Engineer: The target is small ribosomal subunit protein uS15c: MIKNLSVRPSLIPREQRGSVESQVCYLTGRIKRLTEHLDLHGRDYSSQRGLWKIVGKRKRLLIYLFKKDRLRYKSLIGQLDMRGPR

The starting antibody Fv, numbered sequentially along each chain, is: VH: QVQLVQSGAEVRKPGASVTVSCKTSGYTFTDHPKVWVRQAPGQGLEWMGVISPSEGSSYFAQKFKGRVTLTRDTSTSTVFMELSSLRSDDTAIYYCARQLRVIIPGHFIFVIDFWGQGTLVTVSS VL: DIVMTQSPLSLPVTPGEAASISCRSSQSLENGNGLNFVDWYLQKPGQSPQLLIYLASNRNTGVPHRFSGSGSGTEFTLKISRVEAEDVGVYYCMQSLDDPTFGQGTKVEIK

In silico complex, binder last:
Amino acid sequence: MIKNLSVRPSLIPREQRGSVESQVCYLTGRIKRLTEHLDLHGRDYSSQRGLWKIVGKRKRLLIYLFKKDRLRYKSLIGQLDMRGPR
Amino acid sequence: QVQLVQSGAEVRKPGASVTVSCKTSGYTFTDHPKVWVRQAPGQGLEWMGVISPSEGSSYFAQKFKGRVTLTRDTSTSTVFMELSSLRSDDTAIYYCARQLRVIIPGHFIFVIDFWGQGTLVTVSS
Amino acid sequence: DIVMTQSPLSLPVTPGEAASISCRSSQSLENGNGLNFVDWYLQKPGQSPQLLIYLASNRNTGVPHRFSGSGSGTEFTLKISRVEAEDVGVYYCMQSLDDPTFGQGTKVEIK
Repeated sequence: MIKNLSVRPSLIPREQRGSVESQVCYLTGRIKRLTEHLDLHGRDYSSQRGLWKIVGKRKRLLIYLFKKDRLRYKSLIGQLDMRGPR
Repeated sequence: QVQLVQSGAEVRKPGASVTVSCKTSGYTFTDHPKVWVRQAPGQGLEWMGVISPSEGSSYFAQKFKGRVTLTRDTSTSTVFMELSSLRSDDTAIYYCARQLRVIIPGHFIFVIDFWGQGTLVTVSS
Repeated sequence: DIVMTQSPLSLPVTPGEAASISCRSSQSLENGNGLNFVDWYLQKPGQSPQLLIYLASNRNTGVPHRFSGSGSGTEFTLKISRVEAEDVGVYYCMQSLDDPTFGQGTKVEIK
């Protein structure tokens, strides 16, 4: 039975309860709106770069949540109907 | 099964307007934009524009600005293309098609993957 | 607008032989990350266009492996390794780097 789950708090930001979920929801809304803009204006490369920056930020927050609290992660993914980092 | 089914052939006189409908099924209508492409007899393909079905906003090729209107009805999963001030050189087969996003990290890419059967619009005196 | 120029415009082929269609763009279709914004379509007689190849070299689902795409920058090629009777029709390249534009088409027919 493996009991040594090593957590390195200095590499993972401490967050207040629910703040990760709020940031992910906000970023998800922005991602949706920017994706719809780019569906019409695919040549807007400034917006494309902006999209991939916020996709990366959301991914890092989801990885953090997955490692920190599996139940909160599953609840958030279900609420947003998306697949996470696994 | 993704399907796009278009309305039947139309005949119009110069100066009139025409509306072509395109009913979609087999996927979530609001997830994917719809494009319109036309093909004059014996000619190649010409992209006309695109509509976002969730917001109803549109973007058109410069050649068609001011004459083409794209609308949608989310309750029936249908998009509509209206072309006004018709001329004889607007005689063509008009296709609706699905714009699918291809997700590659760092890139925003789309393809036109499923096409309707086409609608012949004939403009003649 | 980006101009797409196909050659040949007519390509009679013998069944079982290879066919090659070229498409040249008026400017580079590479976005600087190695992706080339060229798609290939086949329009069989009496049918709607169907997607064969996207991003220069990726086969669409259900497209036979005898179809392959290649090229970069301003020059692109669609190859059919062994032409079959069902491959007849008009082939179009399309760029999607900017507002989409199509080549003039290449009519492939059995001689």

Analyst: All structures and binding changes here are computed predictions, and none is confirmed by measurement.

Engineer: What do the heavy-chain swaps H:P33K and H:R101L do?

Analyst: The mutant scores below the starting design, which remains the baseline. Originally, H:Pro33 rests against target Asp39, while H:Arg101 forms a salt bridge with that aspartate and touches target Thr35. Leucine cannot keep the charge pair, which may matter, but the mutant's placement is too uncertain to show new contacts.

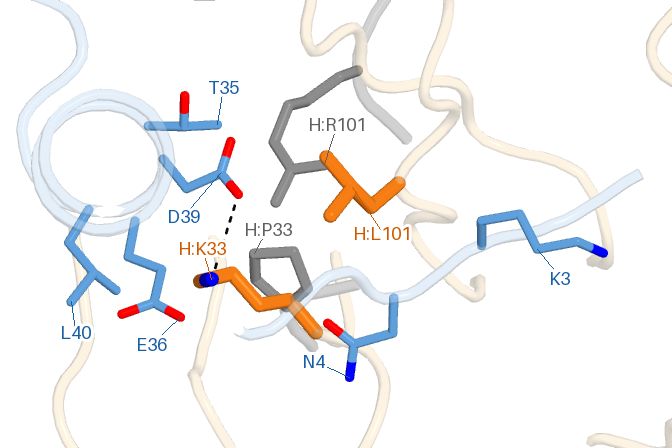
H:P33K and H:R101L near target Thr35, Glu36, Asp39 and Leu40, with old side chains gray, new ones orange and target residues blue. Each close-up shows one of several predicted models, with close polar atoms joined by dashes; some don't hold up in repeat predictions, and the text doesn't count them.

Engineer: And H:P33K with H:G106I?

Analyst: Predicted affinity decreases. Baseline H:Gly106 only grazes target Trp52, and the mutant has no reliable pose. The recurring lysine may be too long to replace H:Pro33, despite the nearby acid, but it is never tested alone.

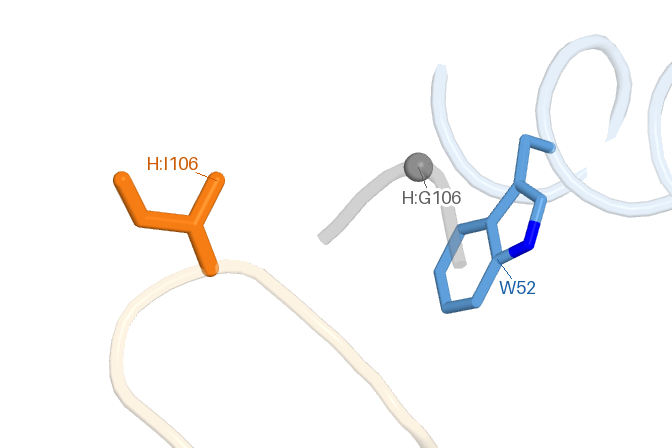
H:G106I beside target Trp52, overlaid on the earlier pose.

Engineer: What about H:S52T with the light-chain swap L:L97Y?

Analyst: This pair is predicted to stabilize the complex and becomes the baseline. Where H:Ser52 merely brushes target Leu40, H:Thr52 packs against target Glu36 and Leu40 and hydrogen-bonds to Glu36. Threonine keeps a hydroxyl and adds a methyl, plausibly improving the fit. L:Leu97 skims target Arg43 and Tyr45, whereas L:Tyr97 makes a backbone hydrogen bond to Arg43. Target Glu36 also gains backbone hydrogen bonds from H:Ser54 and H:Glu55 and a salt bridge with H:Arg101. Either swap could be responsible.

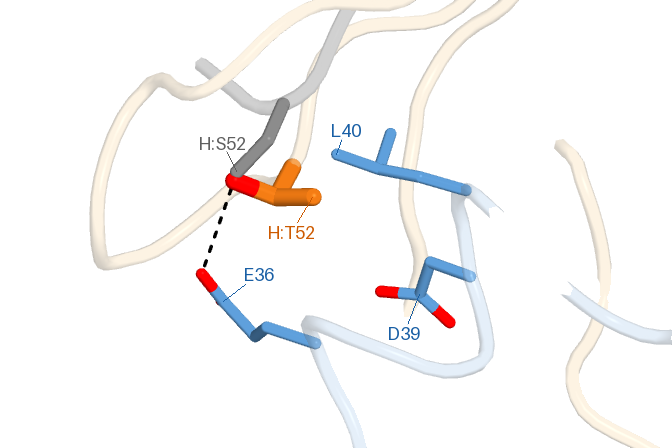
H:S52T with target Glu36, Asp39 and Leu40.

Engineer: How do H:S54L and H:F108L fare?

Analyst: Predicted affinity increases, and both carry forward. H:Leu54 gives up serine's side-chain hydrogen bond to target Glu36, keeps the backbone one, and lies against target Lys32 and Glu36. Their aliphatic stems may suit leucine. H:Leu108 retains phenylalanine's contacts with target Thr35, Leu38 and Leu51 and its backbone hydrogen bond to Gln48. H:Thr52 also reaches target Asp39. The two contributions cannot be separated.

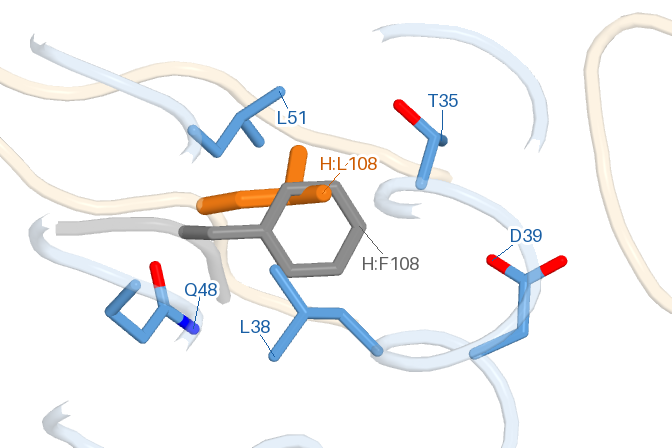
H:F108L among target Thr35, Leu38, Asp39, Gln48 and Leu51.

Engineer: What happens with H:L108I and L:D99G?

Analyst: That mutant scores below the baseline. H:Ile108 holds on to target Gln48 and Leu51 but loses Thr35 and Leu38, perhaps because it branches closer to the backbone. Packing also disappears between H:Tyr59 and target His41, and between H:His107 and target Gln48. Neither L:Asp99 nor L:Gly99 contacts the target consistently.

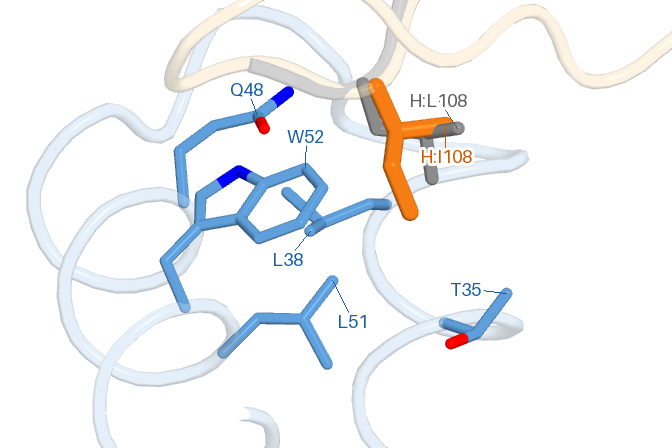
H:L108I with target Thr35, Leu38, Gln48, Leu51 and Trp52.

Engineer: And H:L108I paired with H:S57N?

Analyst: Predicted affinity decreases sharply. H:Ile108 again loses target Thr35 and Leu38, although it now reaches Trp52. H:Asn57, like the serine, hardly meets target Leu40. Isoleucine's shape remains suspect, but the contacts don't explain the larger drop.

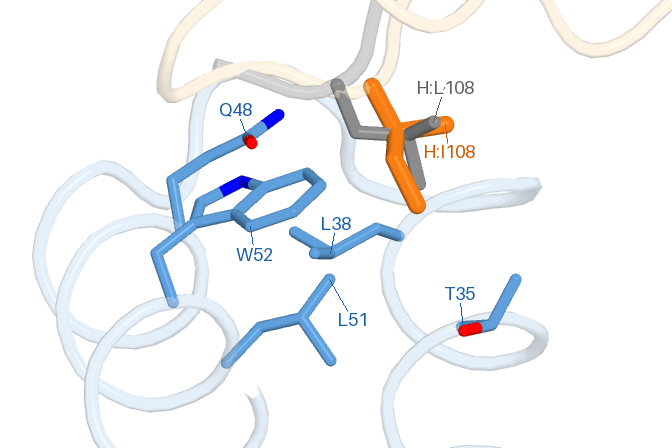
H:L108I amid target Thr35, Leu38, Gln48, Leu51 and Trp52.

Engineer: What about H:R101H with H:L108Q?

Analyst: They are predicted to destabilize the complex greatly. No dependable pose emerges. Histidine, shorter and mostly neutral, probably forfeits the salt bridges from H:Arg101 to target Glu36 and Asp39, while glutamine would bring a polar amide to target Leu38 and Leu51.

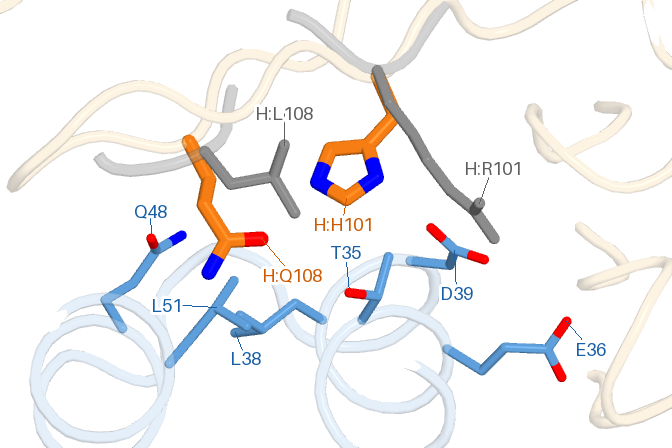
H:R101H and H:L108Q overlaid on the earlier pose, near target Glu36, Leu38, Asp39 and Leu51.

Engineer: How about H:L108M and H:F110K?

Analyst: The mutant scores about level with the baseline, which stays. Flexible, nonpolar H:Met108 reproduces leucine's contacts. H:Phe110 lies against target Leu38 and Asp39, whereas H:Lys110 hydrogen-bonds to their backbone. H:Ile103 and H:Pro105 gain packing with target Leu51 and Trp52, respectively, but L:Asp98 loses its salt bridge and packing with target Arg43, and H:Tyr59 leaves target His41. Gains and losses may cancel.

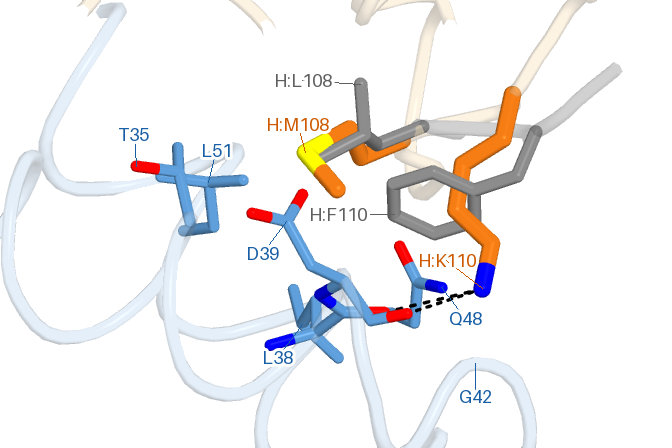
H:L108M and H:F110K with target Thr35, Leu38, Asp39, Gln48 and Leu51.

Engineer: What do H:T52V and H:V102A give?

Analyst: A large decrease in predicted affinity. The new contacts are uncertain, but valine lacks the hydroxyl that H:Thr52 offers target Glu36. That seems the likelier cause, since H:Val102 has no stable target contact, though it could support its own loop.

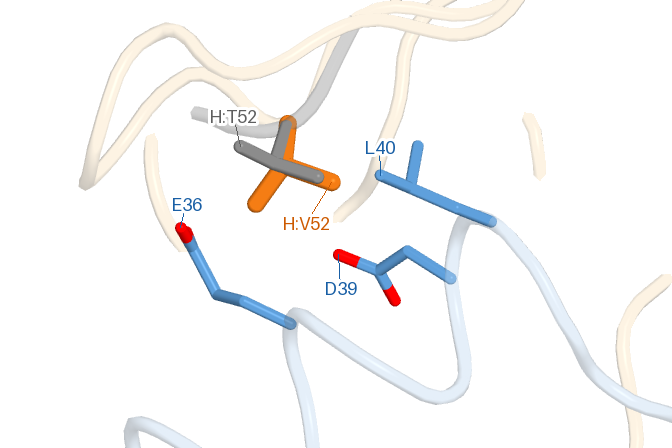
H:T52V overlaid on the earlier pose, beside target Glu36, Asp39 and Leu40.

Engineer: And H:T52G with L:D98G?

Analyst: These score below the baseline. H:Gly52 loses threonine's hydrogen bond and packing, only brushing target Leu40, and L:Gly98 gives up the salt bridge to target Arg43. The backbone bonds from H:Leu54 and H:Glu55 to target Glu36 vanish too. H:Tyr59 trades target Leu40 for Arg43, apparently without making up the difference.

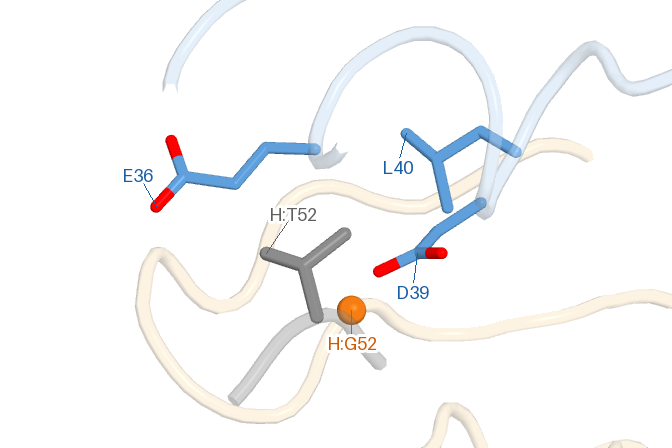
H:T52G near target Glu36, Asp39 and Leu40.

Engineer: What comes of H:P33A and L:N31D?

Analyst: The mutant scores above the baseline and replaces it. H:Ala33 keeps proline's contact with target Asp39. L:Asn31 scarcely reaches target Tyr45, but L:Asp31 packs against it and forms a hydrogen bond, plausibly because carboxylate is a good acceptor for tyrosine's hydroxyl. Target Arg43 loses L:Asp98 but gains packing from L:Phe37 and another hydrogen bond from L:Tyr97, while H:His107 leaves target Gln48. Neither swap earns sole credit.

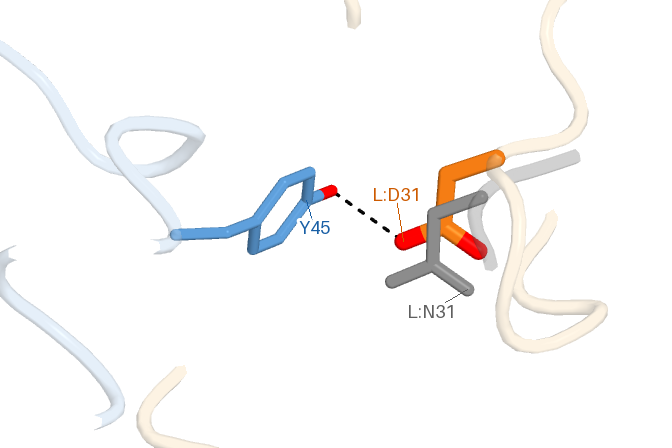
L:N31D beside target Tyr45.

Engineer: How do H:T52G and L:Y97F compare?

Analyst: They are predicted to destabilize the complex. Glycine gives up nearly all contact with target Glu36, Asp39 and Leu40. H:Leu54 also stops packing against target Glu36, though H:Gly56 and H:Ser57 gain backbone bonds to it. L:Phe97 keeps its packing and backbone bond with target Arg43 but loses the side-chain hydrogen bond. Both missing hydroxyls may matter.

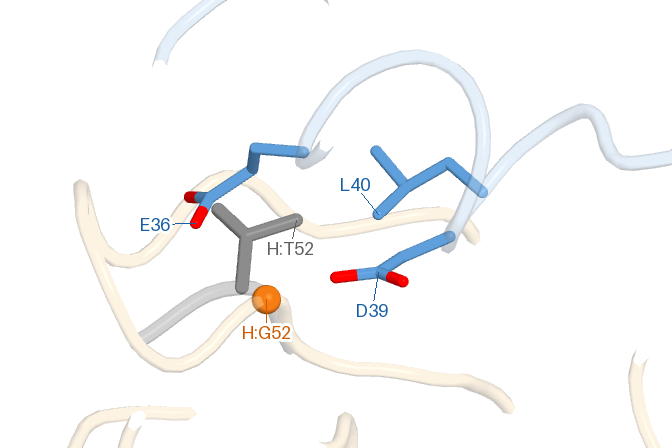
H:T52G with target Glu36, Asp39 and Leu40.

Engineer: What about H:S58R and L:F37I?

Analyst: This mutant scores far below the baseline. H:Arg58, like serine, only skims target Leu40. L:Ile37 loses phenylalanine's contact with target Arg43, and the hydrogen bond from L:Asp31 to target Tyr45 goes too. A flat aromatic ring may suit arginine's guanidinium better than a branched chain does.

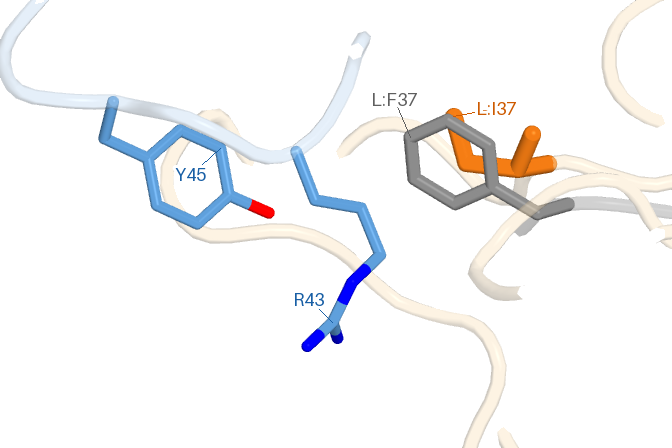
L:F37I near target Arg43 and Tyr45.

Engineer: And H:A33L with H:T52K?

Analyst: Predicted affinity decreases steeply. H:Ala33 and H:Thr52 both sit against target Asp39, so larger residues may crowd it, and threonine's hydroxyl is removed as well. The mutant cannot be placed reliably enough to confirm that.

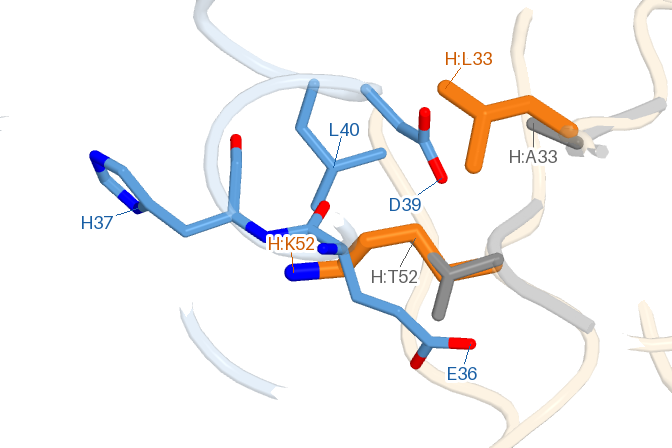
H:A33L and H:T52K overlaid on the earlier pose, with target Glu36, His37, Asp39 and Leu40.

Engineer: What do H:P53K and H:Q99K do?

Analyst: They are predicted to destabilize the complex strongly. In the baseline, H:Pro53 lightly touches target Glu36 and Asp39, and H:Gln99 hydrogen-bonds to the backbone of target Asp39. The new geometry is unresolved, but the lysines may disturb that bond and the loop that proline shapes.

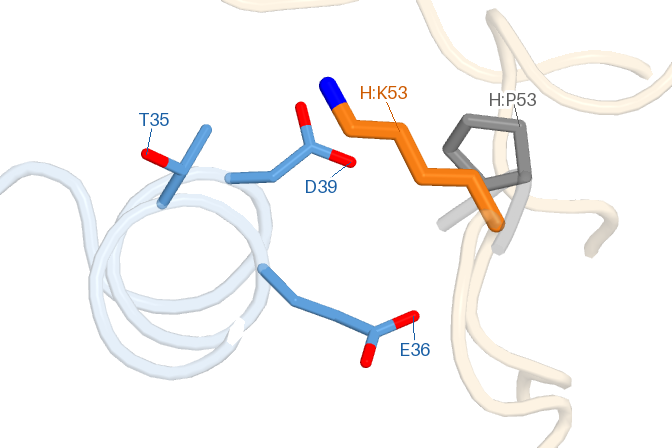
H:P53K near target Thr35, Glu36 and Asp39.

Engineer: How about H:P53R with H:F110W?

Analyst: The pair scores far below the baseline, without a trustworthy pose. H:Phe110 fits against target Leu38, Asp39 and Gly42, where tryptophan may be too bulky. Losing the rigid H:Pro53 could equally be the cause.

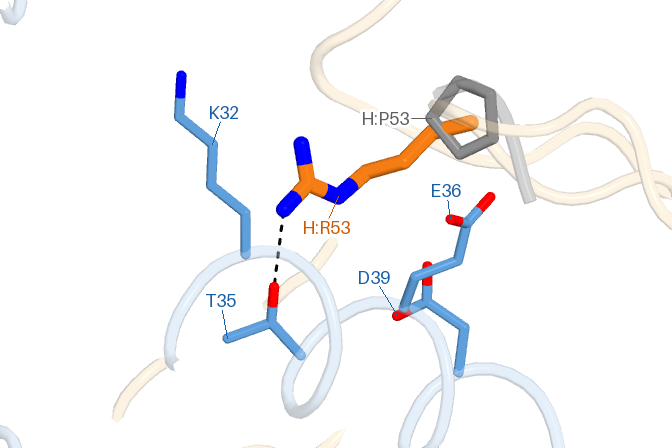
H:P53R with target Lys32, Thr35, Glu36 and Asp39.

Engineer: And H:T52R with H:P53K?

Analyst: Predicted affinity decreases greatly, and the new contacts cannot be assigned. Positive charges might seem to complement target Glu36 and Asp39, but long side chains probably cannot reproduce the compact fit of threonine and proline.

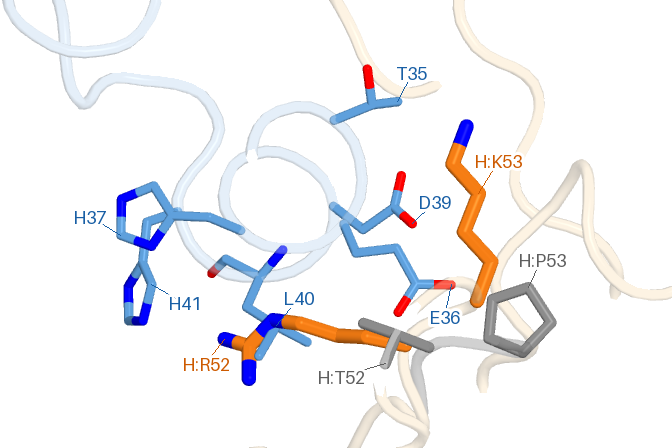
H:T52R and H:P53K overlaid on the earlier pose, near target Thr35, Glu36, Asp39 and Leu40.

Engineer: Which design is best overall?

Analyst: The one carrying H:P33A, H:S52T, H:S54L, H:F108L, L:N31D and L:L97Y. It scores far above the start, with moderate confidence in its predicted interface. Its sequence is: VH: QVQLVQSGAEVRKPGASVTVSCKTSGYTFTDHAKVWVRQAPGQGLEWMGVITPLEGSSYFAQKFKGRVTLTRDTSTSTVFMELSSLRSDDTAIYYCARQLRVIIPGHLIFVIDFWGQGTLVTVSS VL: DIVMTQSPLSLPVTPGEAASISCRSSQSLEDGNGLNFVDWYLQKPGQSPQLLIYLASNRNTGVPHRFSGSGSGTEFTLKISRVEAEDVGVYYCMQSYDDPTFGQGTKVEIK

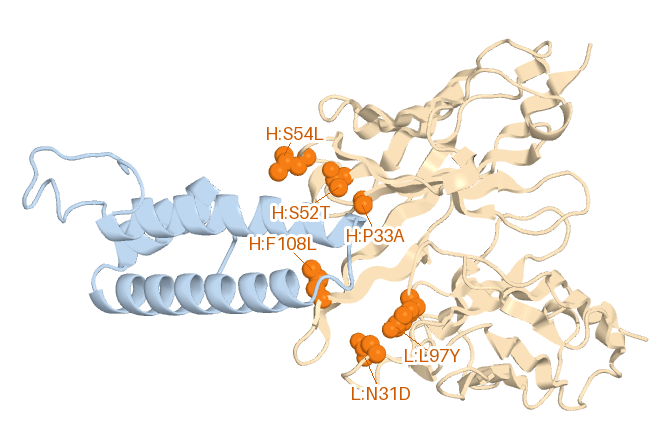
The whole final complex, with the target pale blue, the binder pale orange and changed side chains as orange spheres.

Engineer: What does this target want from a binder?

Analyst: The swaps come in pairs, so individual preferences are inferences. Around target Glu36, Asp39 and Leu40, the predictions favor close fit and hydrogen bonding: small H:Ala33, hydroxyl-bearing H:Thr52, rigid H:Pro53 and nonpolar H:Leu54, with H:Gln99 retained. H:Arg101 also seems worth keeping, although the final model shows only its packing against target Thr35.

Around target Leu38 and Leu51, they favor nonpolar H:Leu108 alongside H:Phe110, with H:Met108 and H:Lys110 tolerated together. Target Arg43 appears to prefer the aromatics L:Phe37 and L:Tyr97, and target Tyr45 an acceptor such as L:Asp31.

The predictions disfavor large residues in place of H:Ala33, losing the hydroxyl of H:Thr52 or the ring of L:Phe37, and isoleucine or glutamine in place of H:Leu108. Every mutant that puts lysine or arginine at heavy-chain position 33, 52, 53 or 99 scores below its baseline, despite the target's nearby acids.